Client: How does a nanobody hold a site where greasy leucines sit beside small polar side chains and backbone groups that need hydrogen-bond partners? My target is a polymerase beta nucleotidyltransferase domain-containing protein from Gallibacterium.

Target: MCKLDIQPQHFEIVKQILRTYLPDYEVRAFGSRVKQTATTFSDLDLAVMSEKALSLRQLCEVEQAFSDSDLPWKVDVVDWATTTPAFQAIIMQKSIVIQQKPA

Starting nanobody: DVQLVESGGGLVQAGGSLRLSCAASGFTFGDYDMYWGRQAPGKGREWVSDISPSGDSTYYASSVKGRFTISRDNAKNTLYLQMNNLKPEDTALYYCVKRAVDEVKPGGFVWGQGTQVTVSS

The predicted pose of the binder on its target:
Amino acid sequence: MCKLDIQPQHFEIVKQILRTYLPDYEVRAFGSRVKQTATTFSDLDLAVMSEKALSLRQLCEVEQAFSDSDLPWKVDVVDWATTTPAFQAIIMQKSIVIQQKPA
Amino acid sequence: DVQLVESGGGLVQAGGSLRLSCAASGFTFGDYDMYWGRQAPGKGREWVSDISPSGDSTYYASSVKGRFTISRDNAKNTLYLQMNNLKPEDTALYYCVKRAVDEVKPGGFVWGQGTQVTVSS
């Protein structure tokens, strides 16, 4: 079973920031923390499953929130709507939903 | 090739003013929203302000509203940021930004090289 390689207290911080700044989006984790290849300080890679490009304001505000948090590693936020089909396939190969799109 | 070249940064005392410029080339400047962003040491990138293609609509981050004024001159392909009543918290590398439409990463953003603003107390 696929498991996100981060401490529970850090995961709560991530979830709180996502609810606050990106409440209307499904968000998936991917990359080394899903593939079980992360080191202690590896980035957390998130894909925001957008249908249209996020505004500069949305992107900067969520990235600022992660940067200002107590998380010990960087959070990379990828805007799904702006990625290539090849990169989208890489994300979907192994990812975990960490926030559901609201009904 | 899209080029965004910022200038006008420098060292200034708190309460002072600076005017930033961004020379744009490689695209039809008057067709695009334009943005200022900044990055303070040890922090992520922050949206500062944006302006509509015509210049009729302007928007500001709450931290700079009332102190900063974005403007553009479409005849000169130039974006401006007038910064008044500067505070130490405004210290950052300031970037001219545009949305990367019709490029490898549609909906992404192109950032310039940045111009340093340092506000001493």

Consultant: Every structure and outcome here is computed, with no binding measurements behind it. Numbering runs sequentially along each chain. Initially, the binder's Tyr35 in CDR1, framework Trp47, and Val97 and Phe109 in CDR3 gather around target Leu56, while framework Trp111 rests on target Cys60. Each mutant is built from the best binder so far, the incumbent, and compared with it.

Client: Should I prioritize tyrosine 35 to phenylalanine, arginine 99 to tyrosine, valine 104 to isoleucine and phenylalanine 109 to arginine together?

Consultant: No, predicted binding falls. The mutant has no reliable pose, so its contacts are unknown. Putting a charge where Phe109 meets target Ser55 and Leu56 may hurt, but no mutation is isolated.

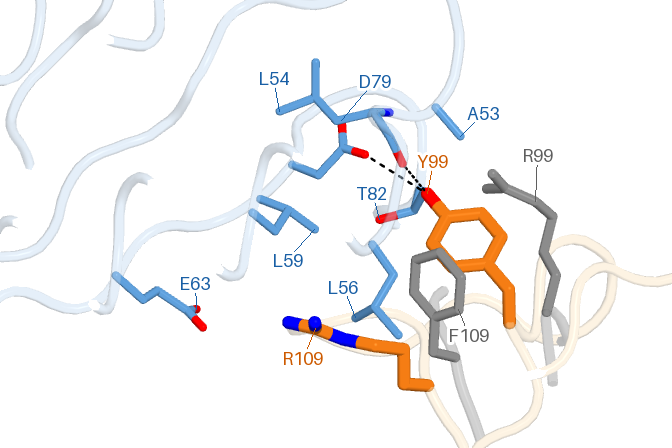
Phenylalanine 109 to arginine and arginine 99 to tyrosine, with old side chains gray, new ones orange, and target residues including Ala53 and Leu56 blue. Each close-up shows one of several predicted models, with close polar atoms joined by dashes; the discussion ignores those that don't recur across predictions.

Client: Weaker or stronger: phenylalanine 109 to tyrosine?

Consultant: Neither, by prediction. The ring still lies against target Ser55 and Leu56, and the hydroxyl adds hydrogen bonds to the target backbone at Leu54 and Leu56. These may only repay the cost of leaving water. Phe109 stays.

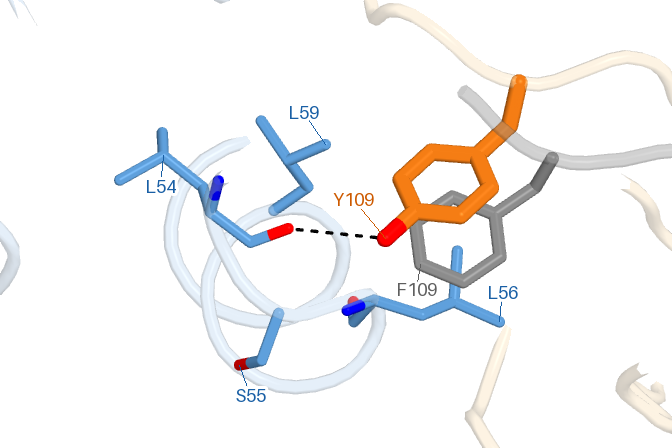
Phenylalanine 109 to tyrosine beside target Leu54, Ser55 and Leu56.

Client: Would arginine 99 to serine make a stronger or weaker candidate?

Consultant: Weaker, the model suggests. Arg99 only grazes target Ala53, Leu54 and Ser55, yet with serine the binder cannot be placed confidently. Such light contacts hardly explain the loss.

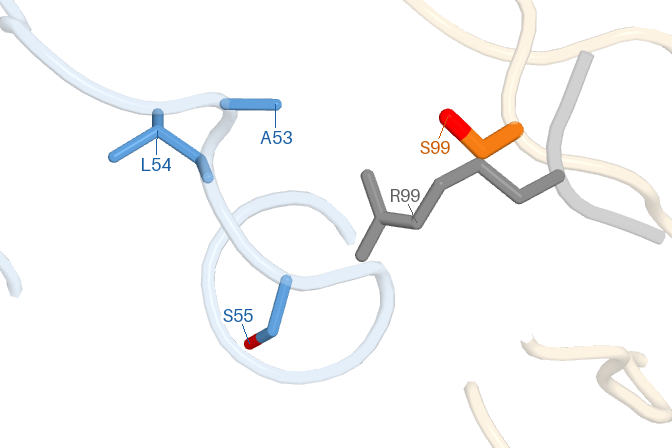
Arginine 99 to serine near target Ala53, Leu54 and Ser55.

Client: Quick check on tyrosine 35 to histidine: gain, loss or wash?

Consultant: A predicted gain, making this the incumbent. Both rings contact target Leu56, but binder Arg99 now also settles against target Ala53. The smaller ring may let the binder seat better.

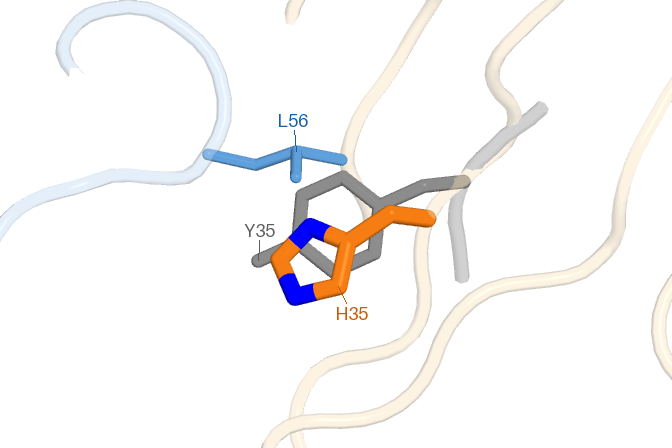
Tyrosine 35 to histidine beside target Leu56.

Client: Would phenylalanine 109 to leucine be preferred over the incumbent?

Consultant: No, the incumbent is predicted to bind far better. Its Phe109 covers target Ser55, Leu56 and Leu59, whereas the mutant finds no dependable pose. Leucine is hydrophobic too, so the broad, flat ring probably matters.

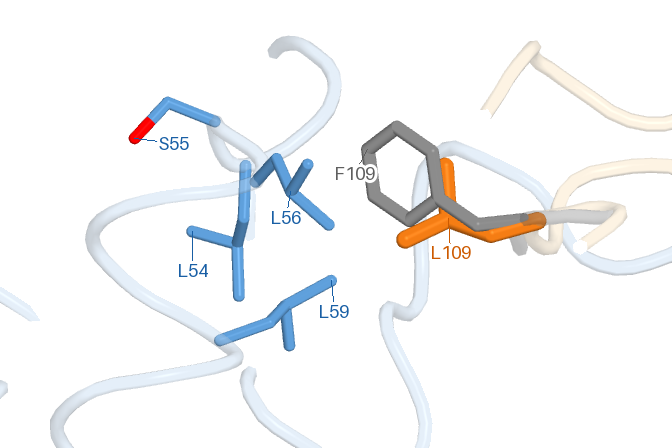
Phenylalanine 109 to leucine, laid onto the earlier pose, near target Ser55, Leu56 and Leu59.

Client: With arginine 99 to aspartate, would the binder lose grip?

Consultant: Yes, its modelled grip loosens sharply. Arg99 leans on target Ala53 and hydrogen-bonds to the backbone of target Leu54; with aspartate, placement becomes uncertain. A short carboxylate cannot donate that bond and offers little nonpolar surface, which may explain it.

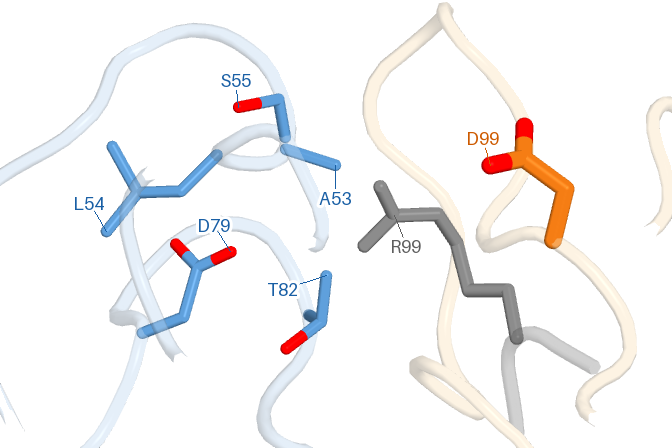
Arginine 99 to aspartate with target Ala53, Leu54 and Asp79.

Client: Should I prioritize glutamate 103 to glycine?

Consultant: No particular reason; predicted binding is about the same. Glu103 skims target Thr82, while glycine makes a backbone-to-backbone hydrogen bond with it, without evident benefit. Glu103 stays.

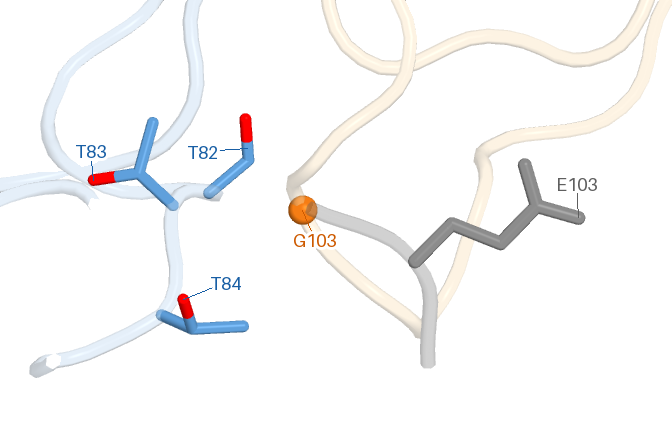
Glutamate 103 to glycine near target Thr82, with the old binder laid onto the new pose.

Client: Weaker or stronger: tyrosine 32 to asparagine, arginine 99 to leucine, valine 101 to isoleucine and aspartate 102 to asparagine?

Consultant: Stronger in the prediction, and all four carry forward. Leu99 keeps the contact with target Ala53 but gives up arginine's hydrogen bond. Positions 101 and 102, previously without steady partners, now engage target Thr82, Ile101 by packing and Asn102 backbone to backbone. Position 32 has no lasting contact either way. The hold on Thr82 plausibly helps, though the credit cannot be divided.

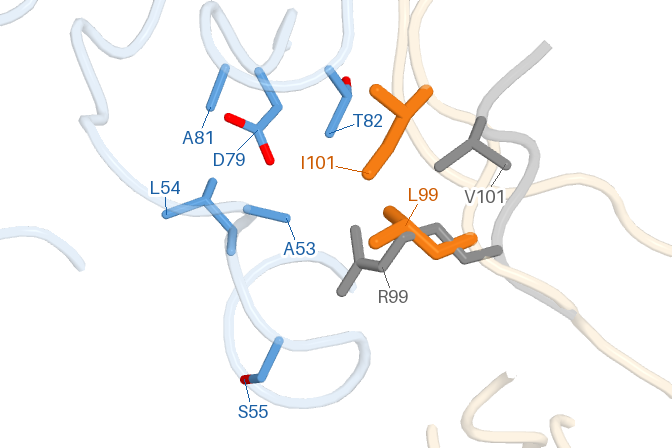
Arginine 99 to leucine and valine 101 to isoleucine near target Ala53 and Thr82.

Client: Would histidine 35 to tyrosine, leucine 99 to arginine, alanine 100 to valine and asparagine 102 to aspartate make a stronger or weaker candidate?

Consultant: Much weaker, as modelled. Tyr35 still meets target Leu56, and Arg99 trades packing on target Ala53 for a bond to the Leu54 backbone. Val100 loses alanine's faint touch on target Thr82, and Asp102 merely brushes target Thr82 and Thr84. Losing the backbone bond at 102 may contribute, as may undoing the helpful histidine.

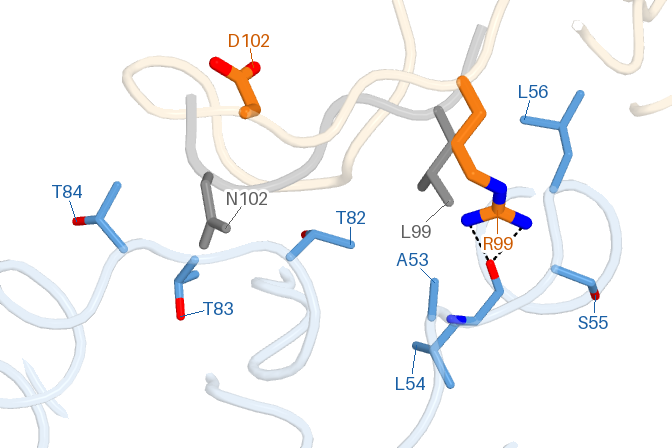
Leucine 99 to arginine and asparagine 102 to aspartate near target Ala53, Leu54 and Thr82.

Client: Histidine 35 to methionine: gain, loss or wash?

Consultant: A large predicted loss. Methionine still reaches target Leu56, but the pose shifts: binder Trp47 leaves target Leu56 and Arg57, and binder Val97 also leaves Leu56. Binder Asp33 meets that leucine instead, while binder Arg45 gains a backbone hydrogen bond with target Gln64 but approaches the like-charged target Lys74. A flexible chain apparently supports the hydrophobic cluster less well than a compact ring.

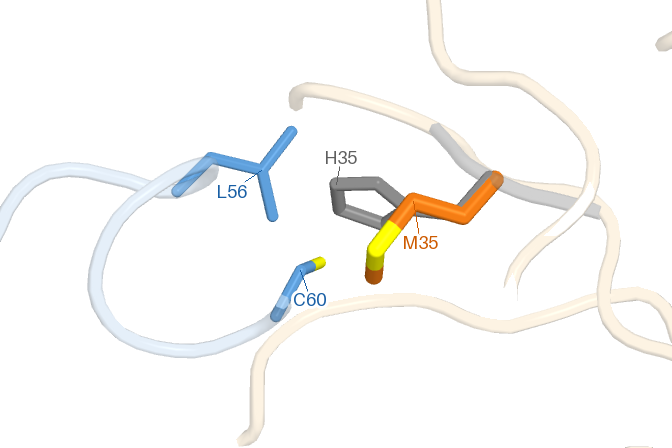
Histidine 35 to methionine near target Leu56 and Cys60, with the old binder laid onto the new pose.

Client: Would glycine 107 to arginine be preferred over the incumbent?

Consultant: No, the incumbent is expected to bind better. Glycine scarcely reaches target Thr82, while arginine forms a salt bridge with target Glu63, so the contacts do not explain the decline. Perhaps the loop needs glycine's backbone freedom.

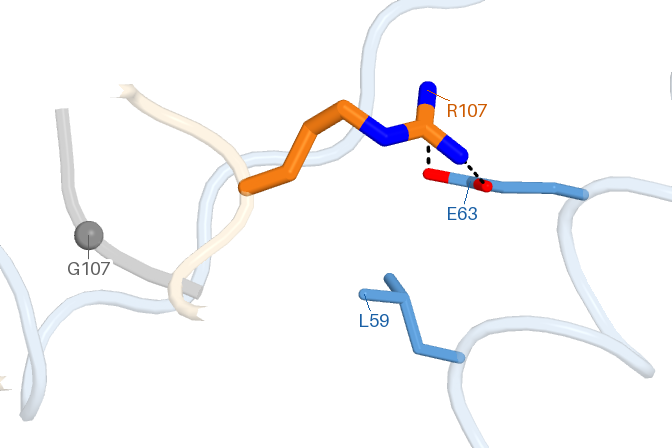
Glycine 107 to arginine near target Leu59 and Glu63, with the old binder laid onto the new pose.

Client: Would the binder lose grip with valine 97 to alanine, glutamate 103 to histidine, glycine 107 to isoleucine and phenylalanine 109 to tyrosine?

Consultant: Yes, its computed grip loosens greatly. Ala97 hardly reaches target Leu56, which valine packs against, and His103 and Ile107 lose their predecessors' light contacts around target Thr82. The pose moves, separating binder Asn102 from target Thr82 and binder Trp111 from target Cys60. Tyr109 keeps the ring contacts and again bonds to the target backbone, without rescuing the combination.

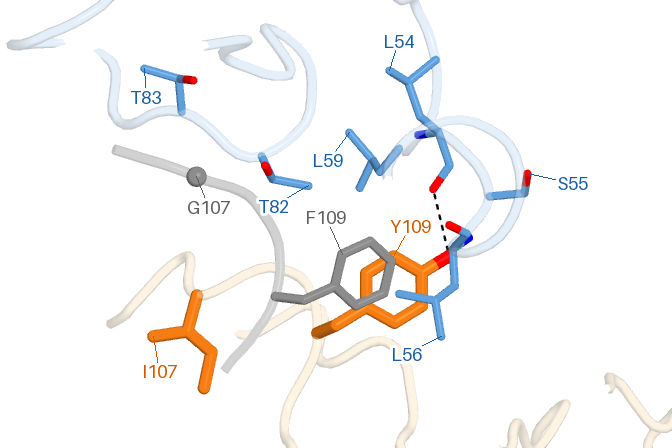
Phenylalanine 109 to tyrosine and glycine 107 to isoleucine with target Leu54, Leu56 and Thr82.

Client: Should I prioritize histidine 35 to valine, alanine 100 to asparagine, lysine 105 to leucine and glycine 108 to leucine?

Consultant: No, predicted binding falls steeply, and no trustworthy pose emerges. Ala100 and Lys105 only brush the target, whereas His35 contacts target Leu56 and the Gly108 backbone bonds to target Thr82. That makes 35 and 108 the likelier culprits, though neither is isolated.

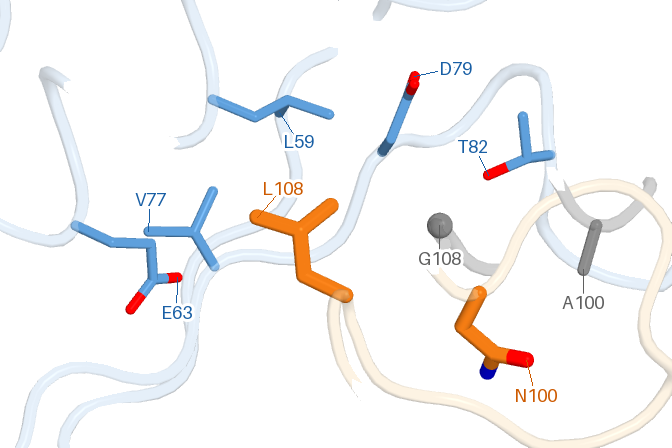
Glycine 108 to leucine and alanine 100 to asparagine with target Leu59, Asp79 and Thr82.

Client: Weaker or stronger: valine 97 to isoleucine, isoleucine 101 to threonine, glutamate 103 to aspartate and glycine 107 to leucine?

Consultant: Far weaker by prediction, with the docking unresolved. Isoleucine might crowd target Leu56 where Val97 fits, and threonine offers target Thr82 less nonpolar surface than Ile101. Glu103 and Gly107 make only glancing contacts, but replacing the glycine could also strain the loop.

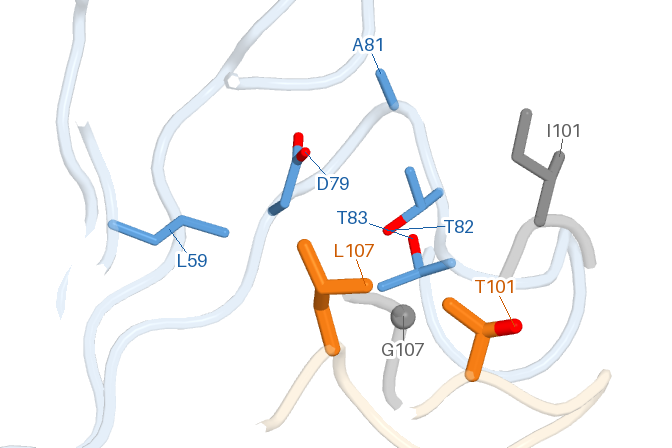
Glycine 107 to leucine and isoleucine 101 to threonine with target Leu59, Ala81 and Thr82.

Client: Would isoleucine 101 to glutamine, asparagine 102 to tyrosine, proline 106 to leucine and phenylalanine 109 to serine make a stronger or weaker candidate?

Consultant: Much weaker, according to the model, which cannot place it reliably. The mutations alter two partners of target Thr82, the proline resting on target Val78 and Phe87, and the ring covering target Leu56 and Leu59. Losing that ring could suffice, judging by the earlier leucine at 109.

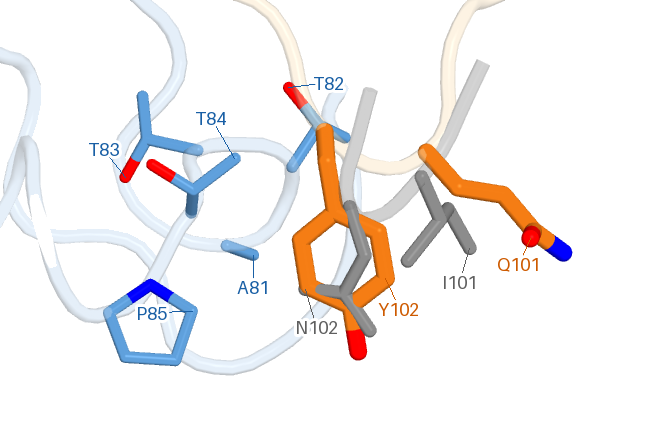
Asparagine 102 to tyrosine and isoleucine 101 to glutamine near target Thr82, Thr83 and Thr84.

Client: Quick check on lysine 105 to glycine: gain, loss or wash?

Consultant: A computed gain, and the new incumbent. Lysine only grazes target Thr83, whereas glycine pairs its backbone with that of target Thr84. Glycine's flexibility probably lets the loop turn into position for this hydrogen bond.

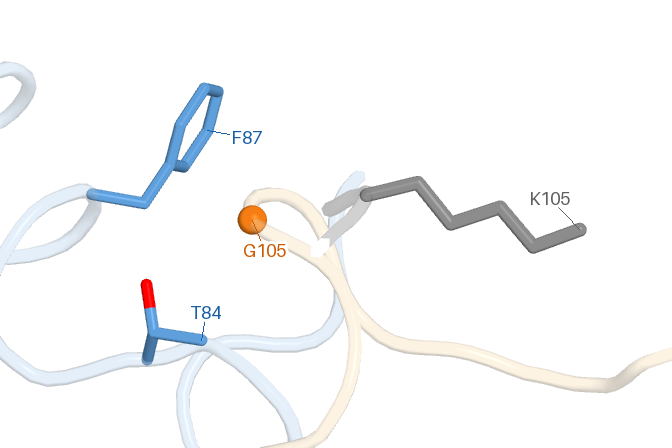
Lysine 105 to glycine near target Thr84 and Phe87.

Client: Would histidine 35 to tyrosine, asparagine 102 to aspartate, glycine 105 to lysine and glycine 108 to proline be preferred over the incumbent?

Consultant: No, predicted binding is far poorer, and the pose is uncertain. This reverses two individually helpful mutations, beside target Leu56 and Thr84, and changes both residues that hydrogen-bond to target Thr82. Proline also restricts the backbone and lacks an amide hydrogen, which may add to the damage.

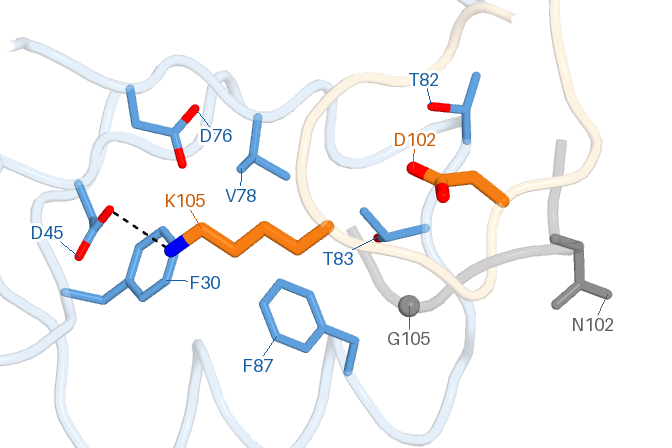
Asparagine 102 to aspartate and glycine 105 to lysine with target Val78, Thr82 and Phe87.

Client: With asparagine 102 to serine, would the binder lose grip?

Consultant: Yes, its predicted grip loosens. The backbone bond to target Thr82 gives way to faint contacts with Thr82 and Thr84, and binder Gly105 loses its bond to target Thr84. Asparagine's side chain may therefore help shape the loop, even though its backbone does the bonding. Asn102 stays.

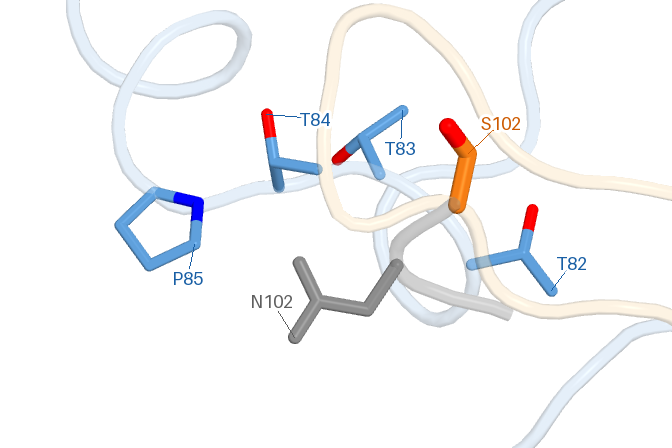
Asparagine 102 to serine near target Thr82 and Thr84.

Client: Which design comes out best overall?

Consultant: The one carrying Asn32, His35, Leu99, Ile101, Asn102 and Gly105. It is predicted to bind far better than the start, with moderate confidence in its interface.

Final nanobody: DVQLVESGGGLVQAGGSLRLSCAASGFTFGDNDMHWGRQAPGKGREWVSDISPSGDSTYYASSVKGRFTISRDNAKNTLYLQMNNLKPEDTALYYCVKLAINEVGPGGFVWGQGTQVTVSS

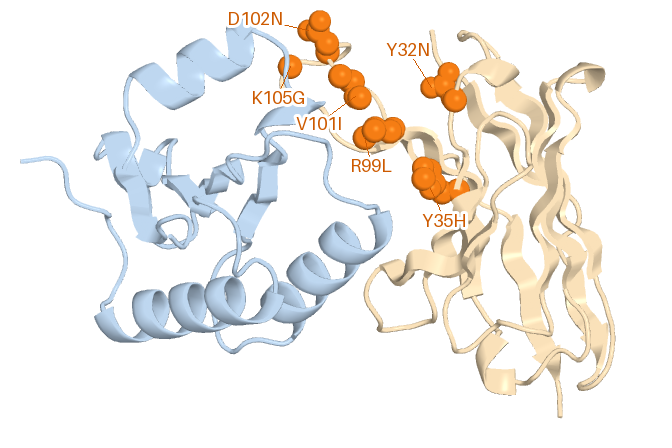
The whole final complex, target pale blue and binder pale orange, with side chains that differ from the start as orange spheres.

Client: So what does this target want from a binder?

Consultant: The predictions favor a snug enclosure for target Leu56: compact His35, Val97, an aromatic ring at 109, and framework Trp47 and Trp111. Binder position 99 seems to need enough hydrocarbon to reach target Ala53, as leucine and arginine have.

They also favor a CDR3 that follows the target's threonine loop. Binder Ile101 packs against target Thr82, binder Asn102 and Gly108 bond to it through their backbones, and binder Gly105 does likewise with target Thr84. Binder Pro106 lies on target Val78 and Phe87, and position 107 fares best as glycine.

They argue against methionine or a return to tyrosine at 35, serine or aspartate at 99, serine at 102, arginine at 107 and leucine at 109. An added hydrogen bond or salt bridge does not by itself promise better predicted binding, so preserve the leucine enclosure and the loop's backbone pairing first.